Reshaping a minibinder against a Georgenia ruanii DUF222 protein

The surface covered by the binder was partly helix and partly loop. The target's helices presented acidic side chains among leucines and a tyrosine, and beside them ran a largely nonpolar loop. The target was a DUF222 domain-containing protein from Georgenia ruanii, possibly just one domain of it, and the binder had 73 residues.

Target sequence: MESAATQPATPSEELVTADPPADEPIDDAAICTAYGDVLTILENADLGLDDGRMAEQEHEGWYQLATRVLDRLPSSGGGAVRDAIADLQDVAPAIPSGAGEDPAGVRSTEWYAAEEVLGAACDDLGVPLAINVFTGG

Starting binder: SAERLAEVLLDFLDEAIPRADPDHRAFFKKIKKKILEGNPNMEELKILAMRIKRVVAGTPFAPIHEKYLARAQ

A model of the two together, with the target as the first chain:
């Protein structure tokens, strides 16, 4: 009896009737890789500022961008990776375009505490957090 | 101890810097400056060590960094 037929439709086709859609677009390993891009933005902004290649306002802009990239990462569905992403998103909420808000949570004590938990979870998956550095020429 | 971890990280950086490509050299020099100028405490040193670990991941510097860190334990 296929009584829940309205959820995915008619119970007639053997090939398609068994699968409710899985709407998770990326798995936890991919989240680990994507968070590495958040860290890469931050590290390269720091290098650019330290090398005299950018002004403080531009550096702040890259930190603001990092909060928005972080905000796009999946944080629901449970598990150590997603729970840690949610904690990071709480510490450094996404800054809206044009708001001009200070990205104060980024690299705060609370940020590093949540990131340490994330790092351990990603290590357990065999996808350690990685940062790519560029001088920009 | 903080002194031991700082010493180990500086020893790693002194080995890595002359061997590094320009991208990693800029990063390593930045971390070295932070240790020498900032006199970081233990928590700050642990953060710096973790940032190095993530930057060297998948590079030939990773096993060198791990060798030096093992000496801090």
């Amino acid at each position: 009896m296929e009584s829940a037929a309205t959820q995915p439709a008619t119970p007639s086709e053997e090939l398609v009737t068994a699968d409710p859609p899985a709407d998770e677009p990326i798995d936890d390993a991919a989240i680990c890789t994507a968070y590495g891009d958040v860290l890469t933005i931050l590290e390269n902004a720091d290098l650019g500022l330290d090398d005299g290649r950018m002004a403080e306002q531009e550096h702040e802009g890259w930190y603001q961008l990092a909060t928005r990239v972080l905000d796009r990462l999946p944080s629901s569905g449970g598990g150590a990776v997603r729970d840690a992403i949610a904690d990071l998103q709480d510490v450094a909420p996404a800054i809206p375009s044009g708001a001009g808000e200070d990205p104060a949570g980024v690299r705060s004590t609370e940020w590093y505490a949540a990131e340490e938990v994330l790092g351990a979870a990603c290590d357990d998956l065999g996808v350690p957090l990685a940062i790519n550095v560029f001088t920009g020429g | 101890s903080a002194e031991r971890l700082a010493e180990v990280l500086l020893d790693f950086l002194d080995e890595a810097i002359p061997r590094a490509d320009p991208d990693h050299r800029a990063f390593f020099k930045k971390i070295k400056k932070k240790i020498l100028e900032g006199n970081p405490n233990m928590e700050e040193l642990k953060i710096l060590a973790m940032r190095i670990k993530r930057v060297v991941a998948g590079t030939p510097f990773a096993p060198i960094h791990e060798k030096y860190l093992a000496r801090a334990q």

Every structure and every change in binding that we will look at was computed by a model, and none was measured. A script chose the substitutions, and each variant was built on and compared with the best design so far, which I will call the reference. Substitutions always refer to the binder.

Variant 1. We began with F27M+R54K. In the binder's second helix, F27 lay against target E43, L47 and V133. In its third, R54 paired with target E115, touched L129 and I131, and shared a backbone hydrogen bond with I131. Introducing the pair lowered predicted binding. Both new residues kept those contacts and K54 added L39, although binder V55 lost target V133 and nearby salt bridges shifted. A flexible methionine may have filled the site less well than a ring, but neither substitution was tested alone.

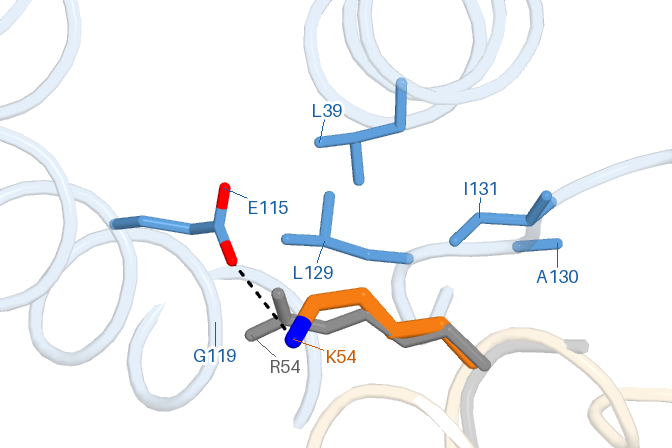
R54K near target L39, E115, L129 and I131, with the old side chain gray, the new one orange and target residues blue. Only one of the repeated predictions is pictured each time, with dashes for its possible hydrogen bonds; the discussion ignores those that don't recur across predictions.

Variant 2. I47Y changed a third-helix residue that rested on target Y112. Checked in silico, it looked like a downgrade. The tyrosine still met Y112 and added a hydrogen bond to target R107, so the contacts did not explain the loss.

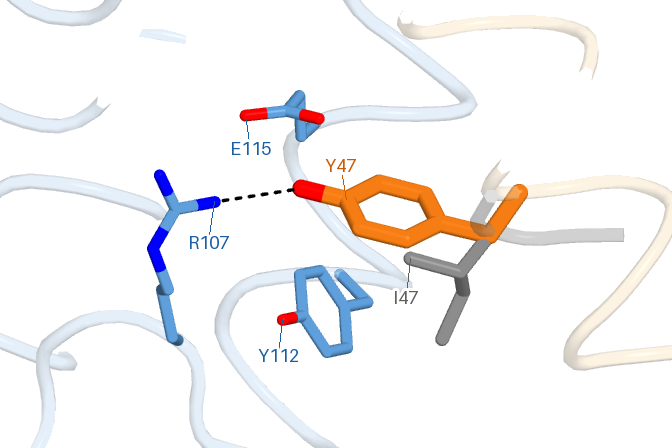
I47Y with target R107, Y112 and E115.

Variant 3. F27I replaced the ring that touched target E43, L47 and V133. Where this substitution was made, predicted affinity slipped. Isoleucine kept E43 and V133 but missed L47, and binder H24 lost V133. The shorter, branched side chain probably could not span the patch.

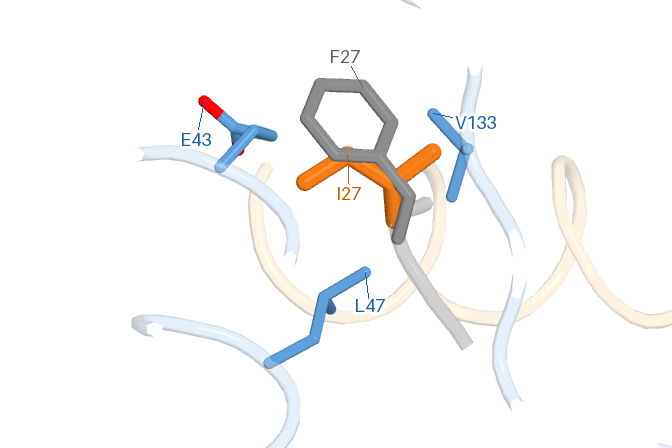
F27I with target E43, L47 and V133.

Variant 4. M42L altered a third-helix position with no consistent contact with the target. This variant was predicted to bind as effectively as the reference, which stayed in place. Leucine also lay clear of the interface, as a conservative swap there might be expected to.

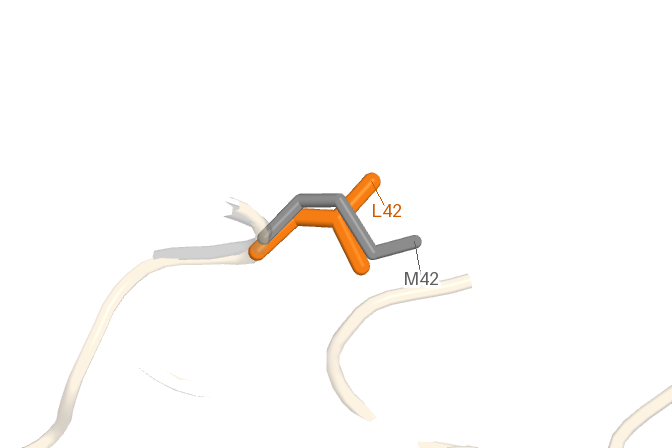
M42L, with no target residue near enough to be drawn.

Variant 5. F27K+V55R changed F27, against target E43, L47 and V133, and third-helix V55, against target I131 and V133. The complex was predicted to bind far less tightly than the reference. The model could not place the binder reliably, so there were no new contacts to read. Putting long, charged side chains on a largely nonpolar patch was a plausible cause, though their shares could not be separated.

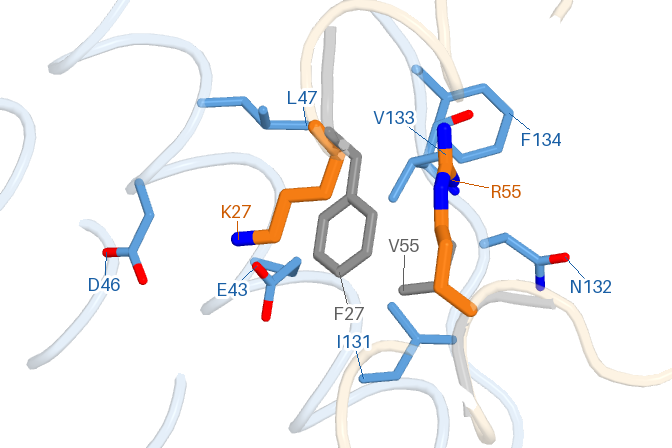
F27K+V55R laid onto the earlier design's pose, near target E43, L47, I131 and V133.

Variant 6. A57V fell in the loop after the third helix, where alanine only grazed target A130. Upon this substitution, the modelled complex formed more readily. Valine settled against P128 and A130, and binder K30 gained a salt bridge to target D50. The extra methyl groups probably covered nonpolar surface beyond alanine's reach. A57V entered the reference.

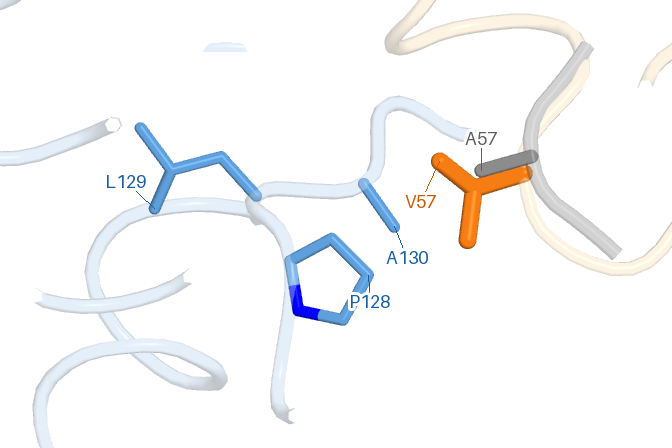
A57V with target P128, L129 and A130.

Variant 7. V55H replaced the valine beside target I131 and V133. Introducing it sharply lowered predicted binding. Histidine kept those neighbours and reached E43, while binder D23 lost its contact with target F134 and its hydrogen bonding to T135. A larger, polar ring may have crowded the site and disturbed the fit along the target loop.

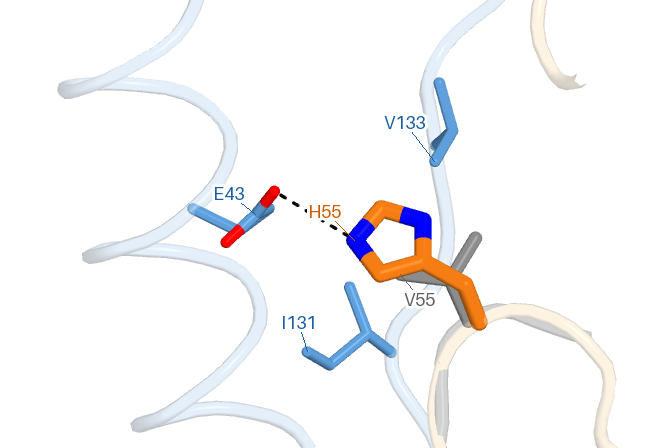
V55H with target E43, I131 and V133.

Variant 8. D23T changed a second-helix aspartate that touched target V133 and F134 and hydrogen-bonded to T135, including its backbone. In silico, it looked like a wash, and the reference stood. Threonine kept V133 and F134 without the hydrogen bonds. These apparently added little, so their loss alone was unlikely to explain variant 7.

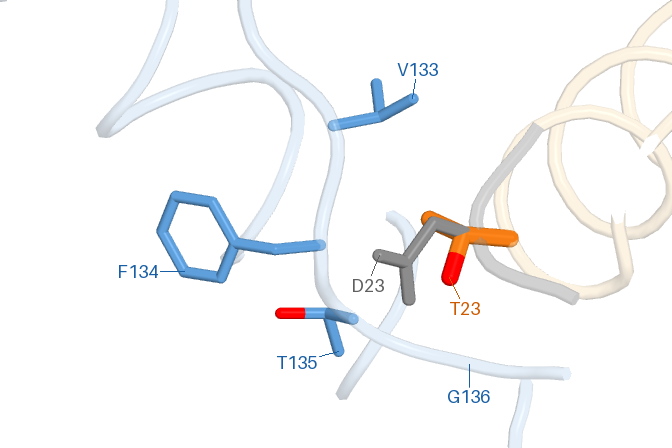
D23T with target V133, F134, T135 and G136.

Variant 9. In K34N+R54Y, second-helix K34 had only brushed target D50, while R54 had paired with E115 and lain against L129 and I131. Where both substitutions were made, predicted affinity climbed. N34 made no lasting contact. Y54 gave up the salt bridge, touched L39, L129 and I131, and kept the backbone hydrogen bond to I131. A ring may have suited those aliphatic neighbours, though the tyrosine was never tested alone. Both substitutions were carried forward.

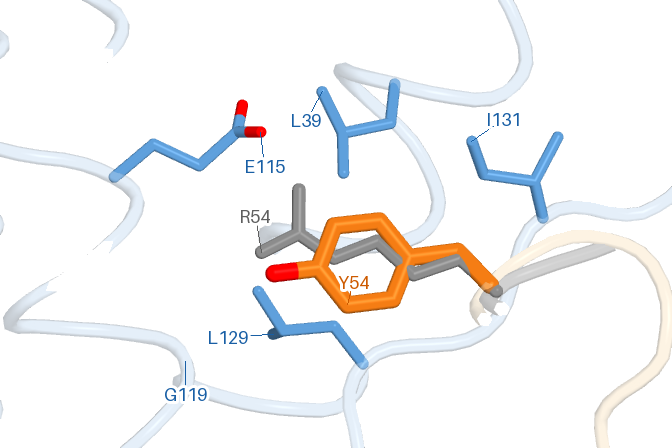
R54Y with target L39, E115, L129 and I131.

Variant 10. K53R changed the third-helix lysine that formed a salt bridge with target D123. The variant was an equally effective binder in the model and was not adopted. Arginine made the same bridge, suggesting that either positive side chain could serve.

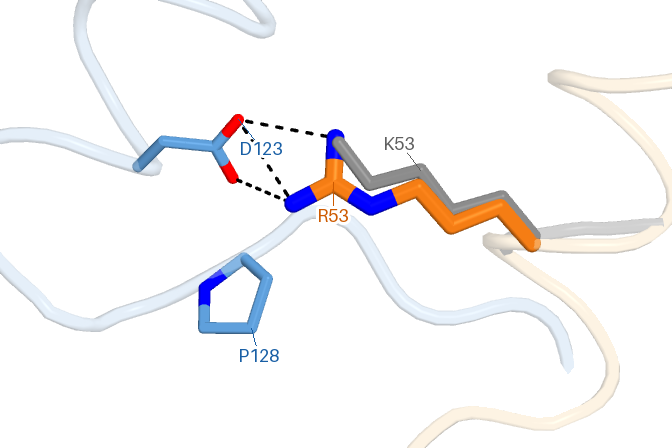
K53R with target D123 and P128.

Variant 11. D23L returned to the aspartate beside target V133, F134 and T135. This complex was predicted to bind about as tightly as the reference, which was retained. Leucine touched F134 and T135 without hydrogen bonding, and binder A26 reached target G136. As with threonine, the position seemed tolerant of different chemistry.

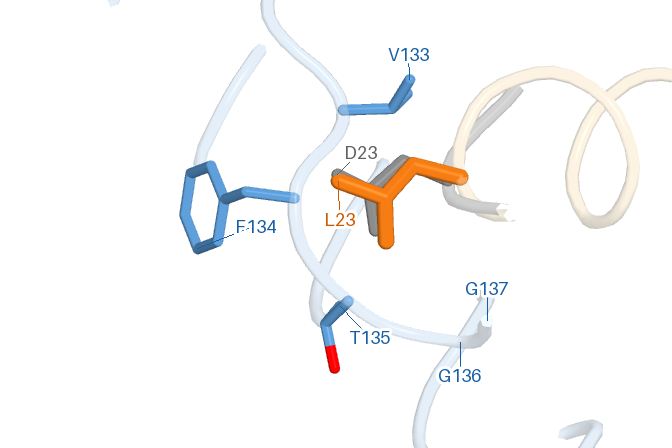
D23L with target V133, F134, T135 and G136.

Variant 12. F27Y added a hydroxyl to the ring lying against target E43, L47 and V133. Upon this substitution, the complex was predicted to form far less readily. Tyrosine hydrogen-bonded to E43 and kept L47 but lost V133. Binder D23 also lost V133, and binder K30 its bridge to E43. Accommodating the hydroxyl may have pulled the ring off the target loop. As with isoleucine, only part of the patch was covered.

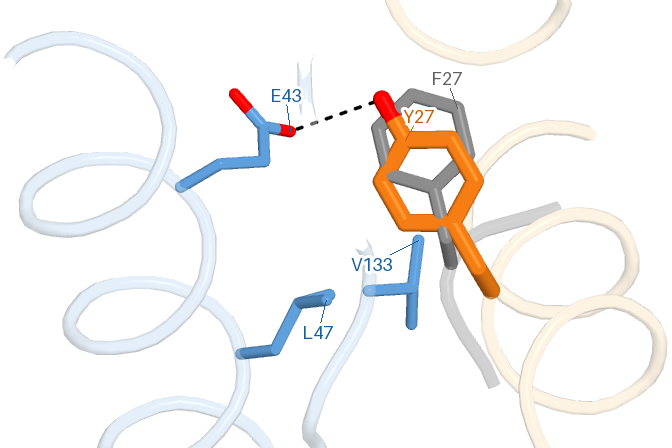
F27Y with target E43, L47 and V133.

Variant 13. H24N replaced a second-helix histidine that leaned on target V133. Introducing it left predicted binding intact, and the reference unchanged. Asparagine scarcely reached V133, binder F27 lost target L47, and binder K30 lost target E43. Histidine therefore seemed dispensable, and the lost L47 contact may not have been the whole story in variant 3.

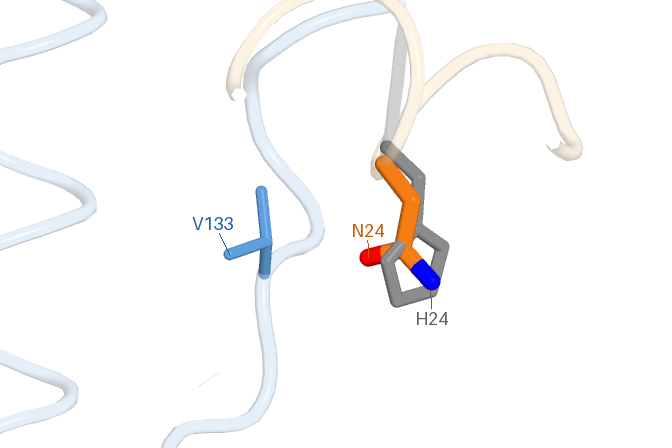
H24N with target V133.

Variant 14. V55N put an amide in place of the valine touching target I131 and V133. Checked computationally, it looked like a downgrade. Asparagine kept I131 but lost V133. Since it is close to valine in size, its polarity was the likelier problem on this nonpolar surface.

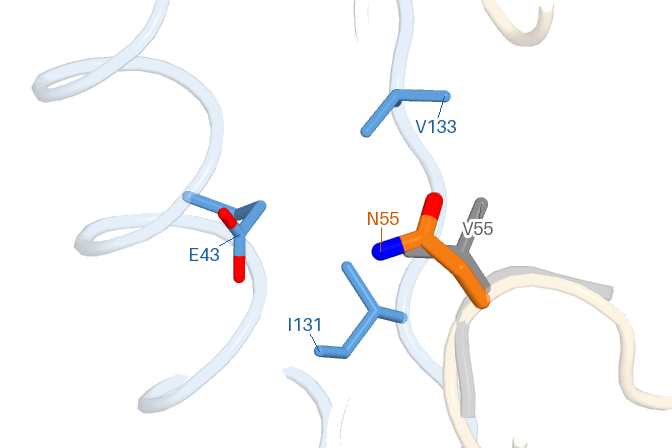
V55N with target E43, I131 and V133.

Variant 15. P22L changed a second-helix proline at the fringe of target T135 and G137. Where it was made, predicted affinity was preserved, and the reference stayed. Leucine reached G137, but a terminal glycine probably offered little to bury. Binder K30 again lost its bridge to target E43 at no evident cost.

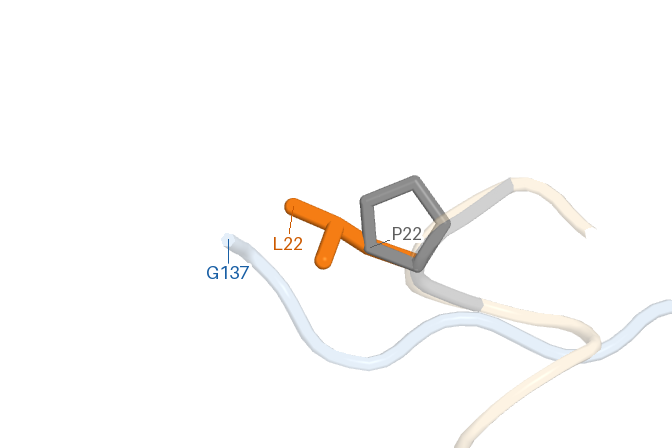
P22L with target G137.

Variant 16. K30R+R51Y altered two basic residues. Second-helix K30 paired with target E43 and lay along L47 and D50, while third-helix R51 paired with E43 and D46, close to the like-charged R107. The variant was a far weaker binder than the reference in the model. It adopted a different pose, in which neither new residue held a contact. Losing R51's charge beside those acids was a plausible cause, but K30R could also have contributed.

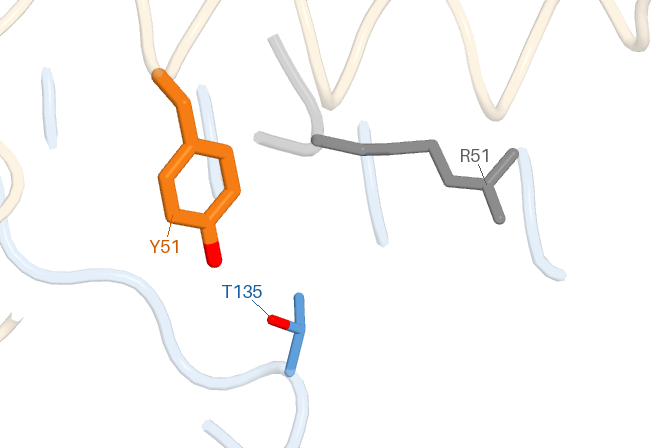
R51Y near target T135, with the old binder laid onto the new pose.

Variant 17. K30F replaced the lysine that paired with target E43 and touched L47 and D50. The complex was predicted to bind more tightly than the reference. Phenylalanine lay against D46, L47 and D50, and binder K33 gained a salt bridge to D50. The ring probably covered L47 and the neighbouring side-chain carbons better, at the price of a bridge that had already appeared expendable. K30F joined the reference.

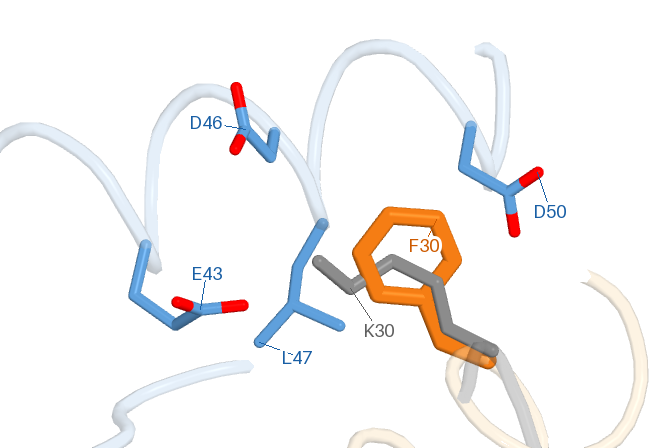
K30F with target E43, D46, L47 and D50.

Variant 18. V55W again changed the valine against target I131 and V133. Upon this substitution, the modelled complex formed far less readily. Tryptophan kept those contacts, reached E43 and L47, and hydrogen-bonded to E43, but binder F27 lost both E43 and L47. The indole seemed to take over F27's space. Together with histidine, it suggested that the site had little spare room.

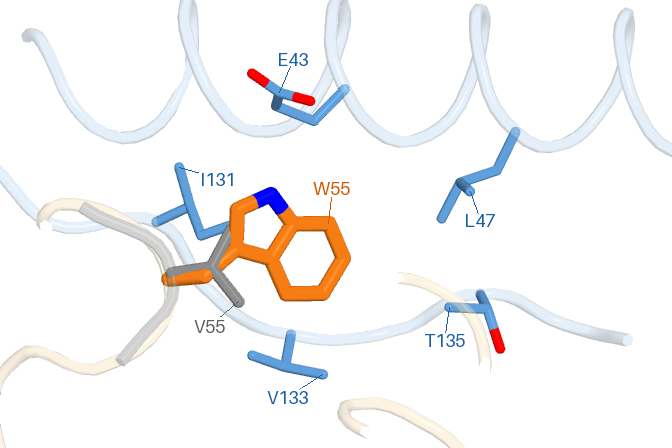
V55W with target E43, L47, I131 and V133.

Variant 19. K53R+Y54D changed K53, paired with target D123, and Y54, which lay against L39, L129 and I131 with a backbone hydrogen bond to I131. Introducing the pair greatly lowered predicted binding. No dependable bound arrangement emerged. Because K53R alone had been neutral in an earlier reference, suspicion fell on Y54D, which removed the ring and put a negative charge near target E115.

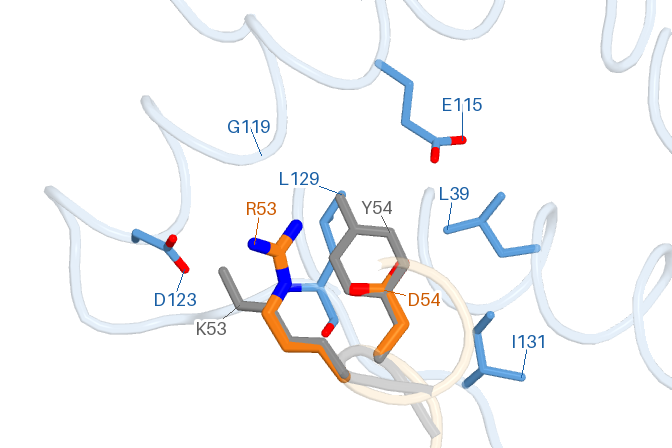
K53R+Y54D laid onto the earlier design's pose, near target L39, E115, D123, L129 and I131.

The best design overall was variant 17, carrying K30F+K34N+R54Y+A57V. Its interface was modelled with confidence, and it was predicted to bind far better than the starting design.

Final binder: SAERLAEVLLDFLDEAIPRADPDHRAFFKFIKKNILEGNPNMEELKILAMRIKYVVVGTPFAPIHEKYLARAQ

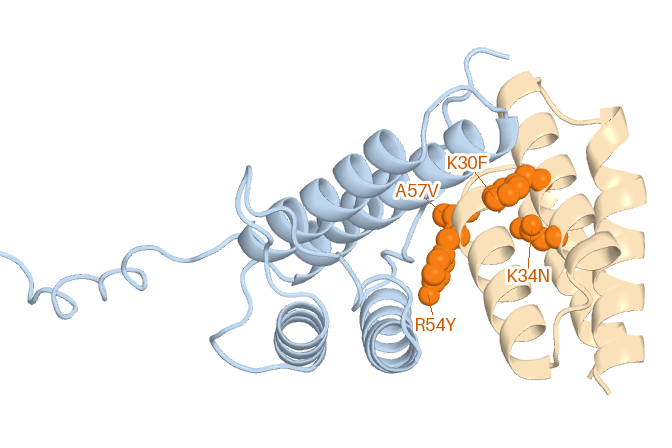
The whole final complex, with the target pale blue, the binder pale orange and side chains that differ from the start as orange spheres.

So what did this target want from a binder? The predictions favored a closely fitted nonpolar centre, with binder F27 spanning target E43, L47 and V133, and a small hydrophobic residue, valine, at binder position 55 against I131 and V133. Around that centre they favored more nonpolar coverage: phenylalanine at binder position 30 over target L47, and valine at 57 against P128 and A130. Tyrosine at 54, beside target L39, L129 and I131, was favored in combination with K34N.

The favored design also kept positive residues facing the target's acids, with K33 at D50, R51 at E43 and D46, and K53 at D123, where arginine did equally well. Isoleucine was preferred to tyrosine at binder position 47, while positions 22, 23, 24 and 42 tolerated the substitutions tried without gaining from them.

The predictions argued against shortening or hydroxylating F27 and against bulk or polarity at 55. Less directly, they warned against charge in the nonpolar centre, an acid at 54 and removing the charge at 51. Each variant whose new side chain added a hydrogen bond lost predicted affinity, so the model appeared to favor a good nonpolar fit over extra polar contacts on this surface.